Oily side chains lie close to acidic ones at this site on 3-hydroxyacyl-ACP dehydratase from unclassified Bacteroidota. A binder faces the problem of covering nonpolar surface without stripping water from charged groups and leaving them unpartnered. The binder here is a nanobody of 117 residues. All structures and binding outcomes below are computed predictions, and none comes from an experiment.

Target sequence: MKDLAKIFELIPQRLPMVMVDEHIYTNENKTQTKFKIDNDSFFCEDGYLSEAGILENMAQSAATRLGYSYIAKAKGNPPIGIIATMQDIQILEFPKAGNDIFTEITFVDEIMGITLVDCKTFCNNKEIAFCKMKILLRE

Starting nanobody: QVQLAESGGGLVQPGGSLRLSCSASGGSLIILAMGWYRQAPGKQRELVASITVSRRSRTNYADSVKGRFTISRDNVEKRVYLEMNNLKPEDTAVYYCNAYILAQNYWGQGTQVTVSS

A model of the two together, with the target as the first chain:
């Protein structure tokens, strides 16, 4: 059974909409997360995590970075990050239930209050998905 | 920004039925799931039912409504339905349509459901 207590401190999503199990690390330009695909996961279809599930995992991984950065720096409650766009979405393979996926969020730039990140998702040590996200903070 | 329009609330006797409907319009990002939440006076908003927006939708229900409520959606439109059967006084609440879009919840204005003699 998953212990989600730590991730619930970092992101506001709750079951059934939780698509990150574990925060692995955050440094100045990268965040890594882990998610185990259960066959009964909300976004799992016919034994595979759907495109919606992959994209939501990426969105929640970006939220994890935001939450960690505010909490680790004792800056109070994290602001709400809104996904303004997702671009260059590439799904190379749909990962099977029973596997872990790892998602890496890489900070690219910040311009006029918009944060640009690259999202890469790995399964079995292979990159299986990529997108670019623009994130806007809202109070 | 996505806009949600609910209909179908009202007053019904215990044991009765109601059908709620919600349509989504606007917005540029893909809706991943739609659903219904409810809030009774003095209580927190709680999930009632949700459904993924996909070809083979998955549903989720609160334990208190399993077997009595059914969520469904229109395959070609951004519309969701809640069939509520065998209604009980404790189902009395404002029911909110919900759309879930990449880590964010969006809400309708709510429709009142009252189960009373």
């Amino acid at each position: 059974m998953k212990d989600l207590a730590k991730i619930f401190e970092l992101i506001p999503q709750r079951l059934p909409m939780v698509m990150v199990d574990e925060h692995i690390y955050t440094n100045e330009n990268k965040t890594q997360t882990k998610f185990k695909i259960d066959n009964d996961s909300f976004f799992c279809e016919d034994g595979y995590l759907s495109e919606a599930g992959i994209l939501e995992n990426m969105a929640q991984s970006a939220a994890t970075r935001l939450g960690y950065s505010y909490i680790a720096k004792a800056k109070g409650n994290p602001p709400i990050g809104i996904i303004a766009t997702m671009q260059d979405i590439q799904i190379l393979e749909f990962p099977k239930a029973g596997n872990d996926i790892f998602t890496e969020i890489t900070f690219v730039d910040e311009i006029m209050g918009i944060t640009l990140v690259d999202c890469k998702t790995f399964c079995n040590n292979k990159e299986i998905a990529f997108c670019k996200m623009k994130i806007l903070l809202r109070e | 920004q996505v806009q949600l329009a609910e209909s179908g609330g009202g007053l019904v006797q215990p044991g009765g039925s109601l059908r709620l409907s919600c349509s989504a319009s606007g917005g540029s990002l893909i809706i991943l799931a739609m659903g219904w939440y409810r809030q009774a006076p003095g209580k927190q908003r709680e999930l009632v039912a949700s459904i993924t927006v996909s070809r083979r939708s998955r549903t989720n229900y609160a334990d208190s409504v399993k077997g009595r409520f059914t969520i469904s959606r229109d395959n070609v439109e951004k519309r969701v339905y809640l069939e509520m059967n065998n209604l009980k006084p404790e189902d009395t609440a404002v029911y909110y349509c919900n759309a879930y879009i990449l880590a964010q919840n969006y809400w309708g204005q709510g429709t009142q459901v009252t189960v009373s003699s």

Numbering runs sequentially along each chain and follows no antibody scheme. Each variant is made from, and compared with, the template, meaning the best design so far.

Q: Determine whether binding rises after R to I at position 56, L to Y at position 102 and A to I at position 103.

A: Yes, predicted binding rises greatly, and this variant becomes the template. In CDR3, I103 keeps the backbone hydrogen bonds to target Q13 and E56 and adds packing against A59, Q60, G81 and I83. Binder Y102 retains target L55, I83 and M86 while trading A59 for E56. In CDR2, position 56 gives up its salt bridge to target D46. Fuller CDR3 packing plausibly outweighs that loss, though no substitution is isolated.

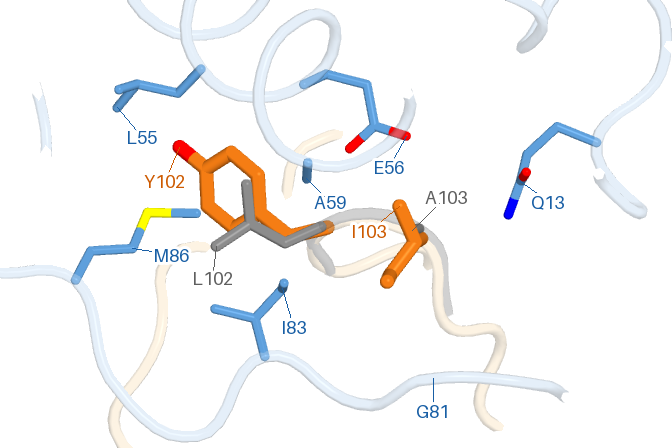
L to Y at position 102 and A to I at position 103, with old side chains gray, new ones orange and target residues, including E56 and I83, blue. Throughout, dashed lines are the polar contacts of just the one model drawn; the text goes by what most predictions agree on, which may be fewer bonds.

Q: Would the variant with Y to L at position 102 and I to M at position 103 bind more weakly than the template, or more strongly?

A: More weakly, the prediction says. Binder L102 touches target A59 in place of E56. Binder M103 reaches target A63 but loses G81 and the backbone hydrogen bond to Q13. Either substitution could be responsible.

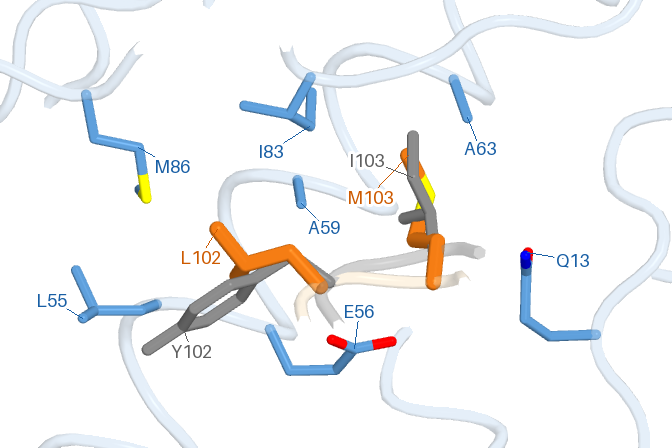
Y to L at position 102 and I to M at position 103, near target Q13, E56 and A63.

Q: Please excuse the basic question, but what does Y to P at position 102 do to affinity?

A: It reduces predicted affinity. Of the tyrosine's target partners, proline keeps only M86, and neighbouring binder I103 loses its hydrogen bond to target Q13. Proline's small, rigid ring probably both underfills the space and constrains the loop.

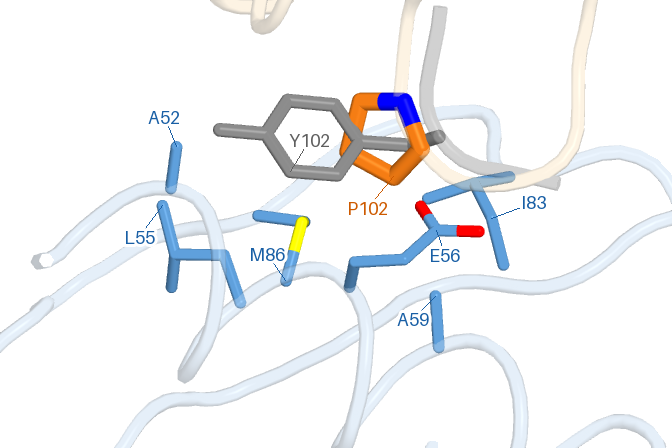
Y to P at position 102, beside target L55, E56, I83 and M86.

Q: Comment on whether T to S at position 52 favours or disfavours binding.

A: It does neither in the prediction, so the template keeps T52. Threonine rests against target F42 and F43, whereas serine, a methyl group smaller, meets only F42. The F43 contact may be dispensable, or offset as binder A33 settles against target F42.

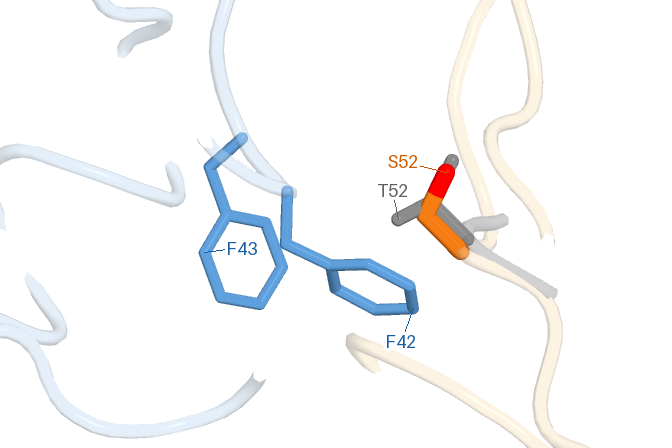
T to S at position 52, beside target F42 and F43.

Q: Rate S to D at position 54 as positive, negative or null for affinity.

A: Negative, as modelled. Serine only grazes target E45. Aspartate gains a hydrogen bond to target S50 but presses its negative charge close to that of E45, and repulsion probably outweighs the new bond.

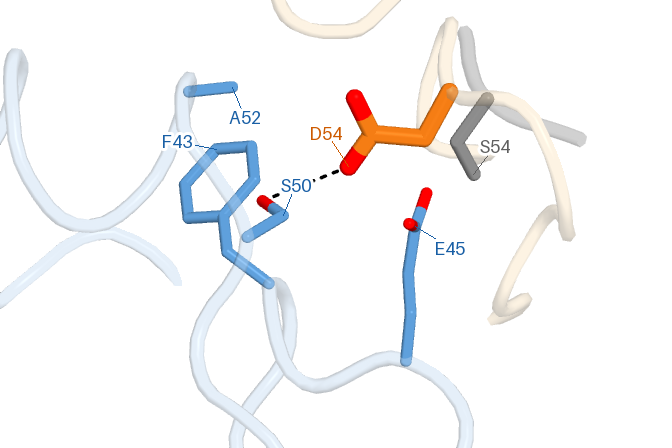
S to D at position 54, near target E45 and S50.

Q: Is I to F at position 51 deleterious to binding?

A: Yes, it is predicted to be severely deleterious. Both residues merely brush target F42, and the small shifts elsewhere do not explain so large a loss. The bulky ring may fit poorly within the nanobody itself.

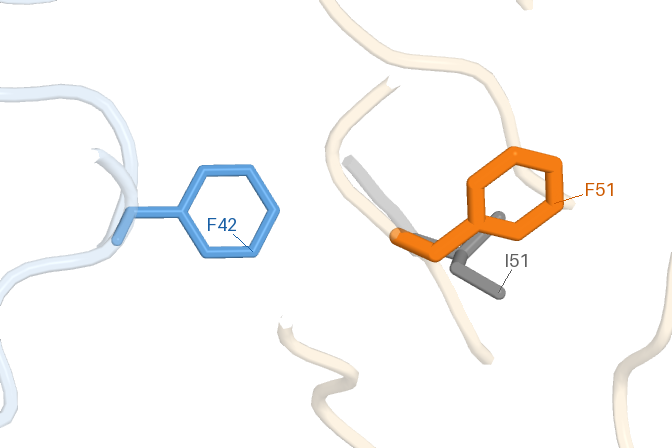
I to F at position 51, with target F42.

Q: Determine whether binding rises after S to G at position 54 and R to K at position 58.

A: Yes, computed binding rises, and both substitutions enter the template. Like arginine, binder K58 lies against target F42 and hydrogen bonds to the backbone of S41 and C44, though it lets go of N39 and D40. Binder G54 stays marginal, but nearby R55 gains a backbone hydrogen bond to target E45, and binder I56 meets target D46. Glycine's flexibility may let CDR2 settle closer, although its share cannot be separated from lysine's.

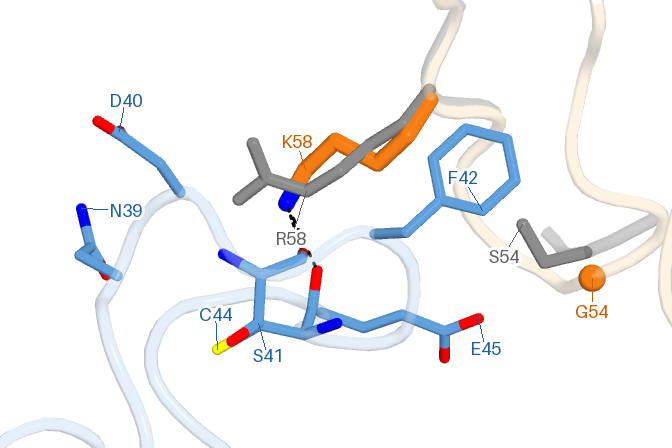
S to G at position 54 and R to K at position 58, near target S41, F42, C44 and E45.

Q: Would binding be weaker or stronger with L to M at position 32, Y to R at position 100, Y to I at position 102 and Y to F at position 106?

A: Much weaker, by prediction. The variant cannot be placed reliably, so its contacts are unknown. In the template, binder L32, Y100 and Y102 all touch target E56, with Y100 also hydrogen bonding to it, while binder Y106 has no lasting contact. Disrupting that cluster is a plausible cause.

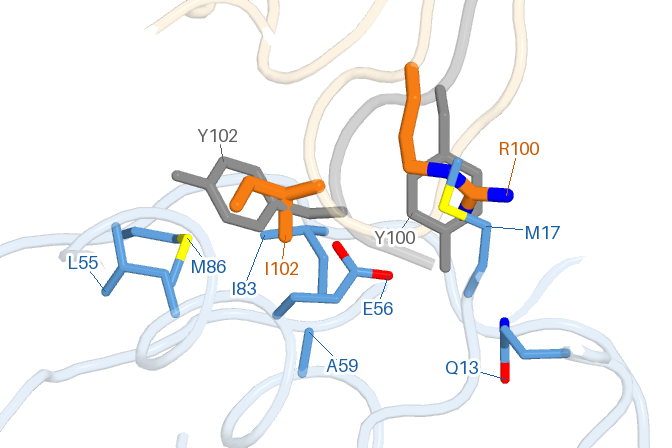
Y to R at position 100 and Y to I at position 102, with target M17, L55 and E56.

Q: What happens to affinity with S to D at position 50, I to L at position 51, I to L at position 56 and Y to H at position 100?

A: Predicted affinity drops sharply, and no dependable bound arrangement emerges. Histidine may be too short to reproduce tyrosine's contacts with target M17 and E56, and aspartate would bring charge near nonpolar target P16 and F42. The leucines could also contribute.

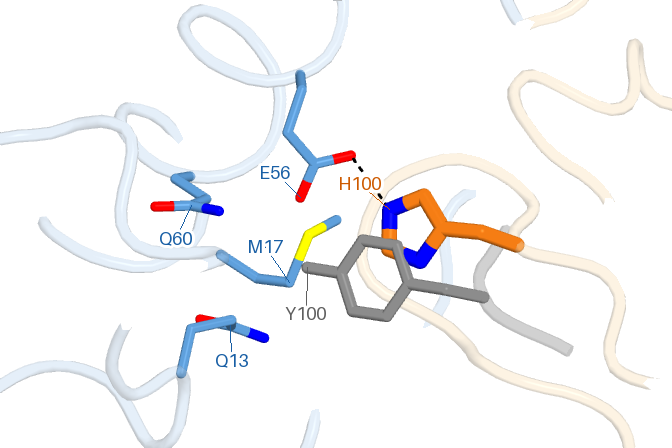
Y to H at position 100, with target Q13, M17, E56 and Q60.

Q: Comment on whether L to F at position 29, Y to L at position 100 and Q to V at position 104 together favour or disfavour binding.

A: They strongly disfavour modelled binding, leaving the geometry uncertain. Leucine has no hydroxyl to offer target E56, which may matter. However, the template's L29 skims target I83 and its Q104 rests on target I82, so the blame cannot be assigned.

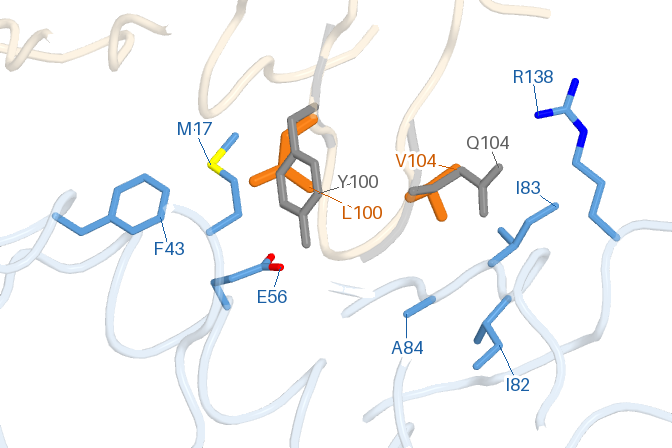
Y to L at position 100 and Q to V at position 104, with target M17, E56 and I82.

Q: Rate Y to W at position 102 as positive, negative or null for affinity.

A: Positive, by computation, and W102 joins the template. Tryptophan meets the same target residues as tyrosine, L55, E56, I83 and M86, and its larger ring may cover this mostly oily patch more fully. Binder Y100 also gains a hydrogen bond to target Q60.

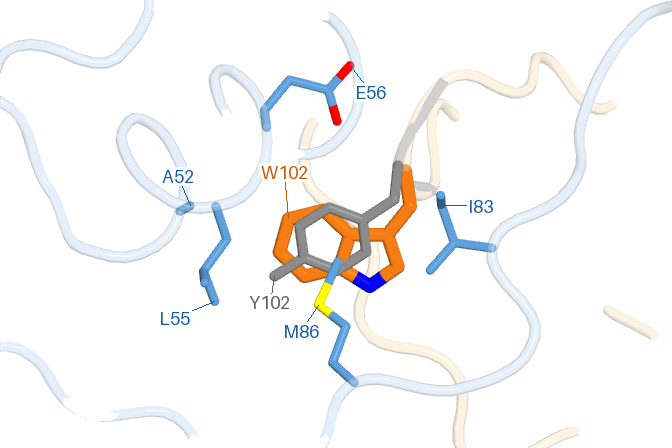
Y to W at position 102, beside target L55, E56, I83 and M86.

Q: Is combining I to M at position 56, K to R at position 58 and Y to V at position 100 deleterious?

A: Yes, the predicted loss is large, and the complex is too uncertain to read. Valine cannot make the side-chain hydrogen bonds that binder Y100 offers target E56 and Q60. Since earlier templates accommodate R58, suspicion falls mainly on position 100, though methionine might also disturb packing against target E45 and D46.

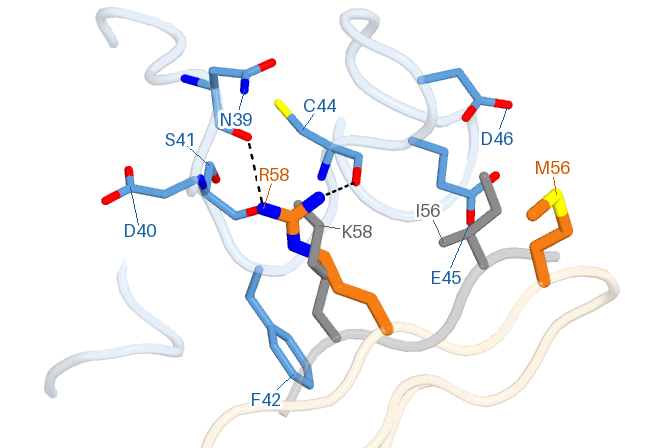
I to M at position 56 and K to R at position 58, with target F42, E45 and D46.

Q: Determine whether binding rises after I to P at position 30, W to Y at position 102, Q to T at position 104 and N to H at position 105.

A: Yes, it is predicted to rise, and this variant becomes the template. Binder Y102 keeps tryptophan's partners, P30 makes no steady contact, and H105 skims target M17 and R138. Position 104 loses its hydrogen bond to the target G81 backbone, as does binder Y100 its bond to target Q60. Meanwhile binder L29 and I103 gain packing against target I83 and Q13, respectively. These mixed changes neither clearly explain the gain nor show that tyrosine beats tryptophan.

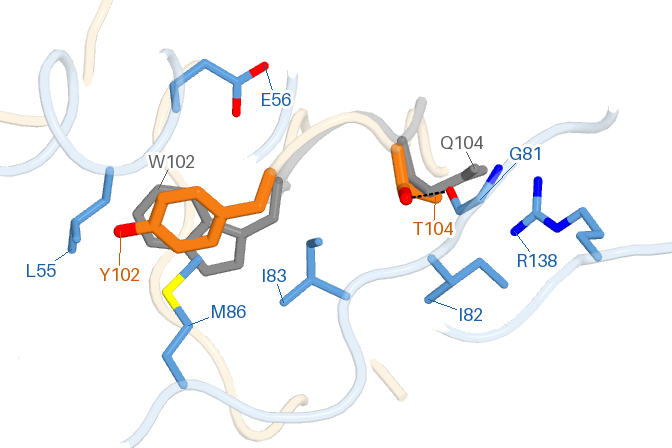
W to Y at position 102 and Q to T at position 104, near target L55, G81 and I83.

Q: Would binding be weaker or stronger with K to I at position 58, Y to L at position 100, Y to F at position 102 and I to V at position 103?

A: Far weaker, as computed, with no trustworthy placement. The substitutions remove the groups that bond binder K58 to the target backbone and binder Y100 to target E56, and they trim side chains lying against target I83. Several losses may add up.

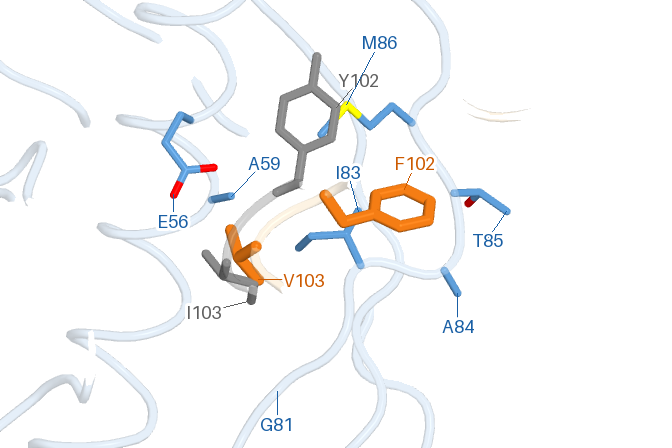
Y to F at position 102 and I to V at position 103, laid onto the earlier design's pose, with target E56, I83 and M86.

Q: What do Y to L at position 102 and T to Q at position 104 do to affinity?

A: They greatly reduce expected affinity. Leucine again exchanges target E56 for A59, and glutamine makes only glancing contacts around target G81. Binder L29 comes away from target I83, and binder I103 from target G81, suggesting a looser fit along that strand.

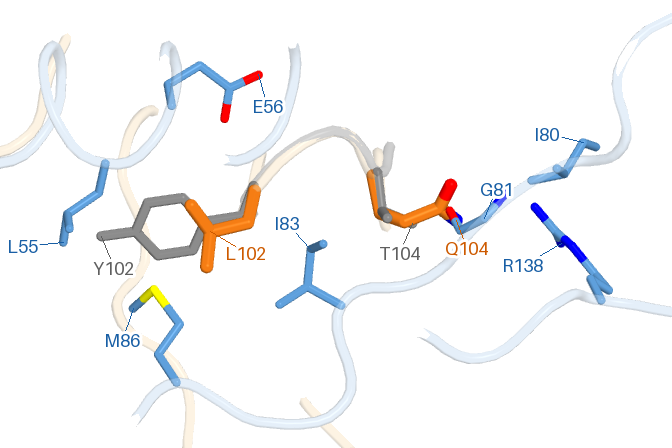
Y to L at position 102 and T to Q at position 104, near target E56, G81 and I83.

Q: Comment on whether Y to L at position 102 alone favours or disfavours binding.

A: It disfavours predicted binding. Leucine retains target L55, I83 and M86 but swaps E56 for A59, and new contacts from binder L29 and P30 to target M86 do not compensate. A broad aromatic face seems to suit this patch better. The loss is milder than in the preceding variant, suggesting that binder T104 is preferable to glutamine, at least alongside L102.

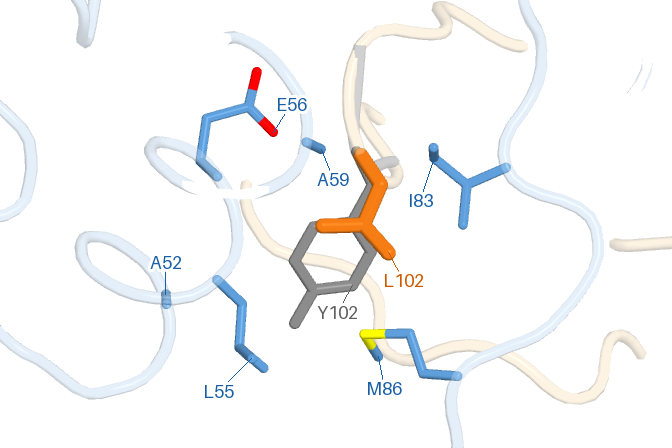
Y to L at position 102, beside target L55, E56, A59, I83 and M86.

The best design overall carries P30, G54, I56, K58, Y102, I103, T104 and H105 in place of the starting residues. It is predicted to bind far better than the starting nanobody, and its interface is modelled with confidence.

Final nanobody: QVQLAESGGGLVQPGGSLRLSCSASGGSLPILAMGWYRQAPGKQRELVASITVGRISKTNYADSVKGRFTISRDNVEKRVYLEMNNLKPEDTAVYYCNAYIYITHYWGQGTQVTVSS

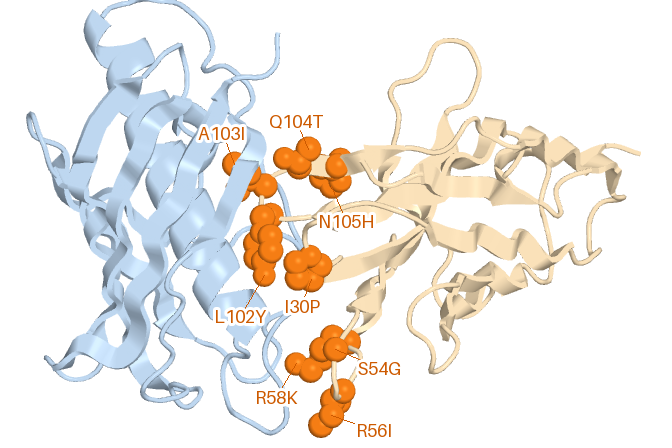
The whole final complex, with the target pale blue, the binder pale orange and side chains that differ from the start as orange spheres.

The predictions favour a CDR3 that combines broad packing with hydrogen bonds to target E56. Binder position 102 does best with an aromatic, tyrosine or tryptophan, across target L55, E56, I83 and M86. Isoleucine appears to suit position 103, covering target A59, Q60 and I83 while its backbone bonds to Q13 and E56. Binder Y100, which meets target M17 and bonds to E56, is worth keeping: every variant replacing it fares much worse, although none changes it alone.

Around target F42 and F43, the favoured designs pack binder L32, T52 and N60 against the rings. They also pair a long hydrogen bond donor, binder K58, which reaches the target loop's backbone, with a small, flexible G54. The predictions argue against leucine or proline at binder position 102, a bulky ring at position 51, and negative charge at position 54 beside target E45.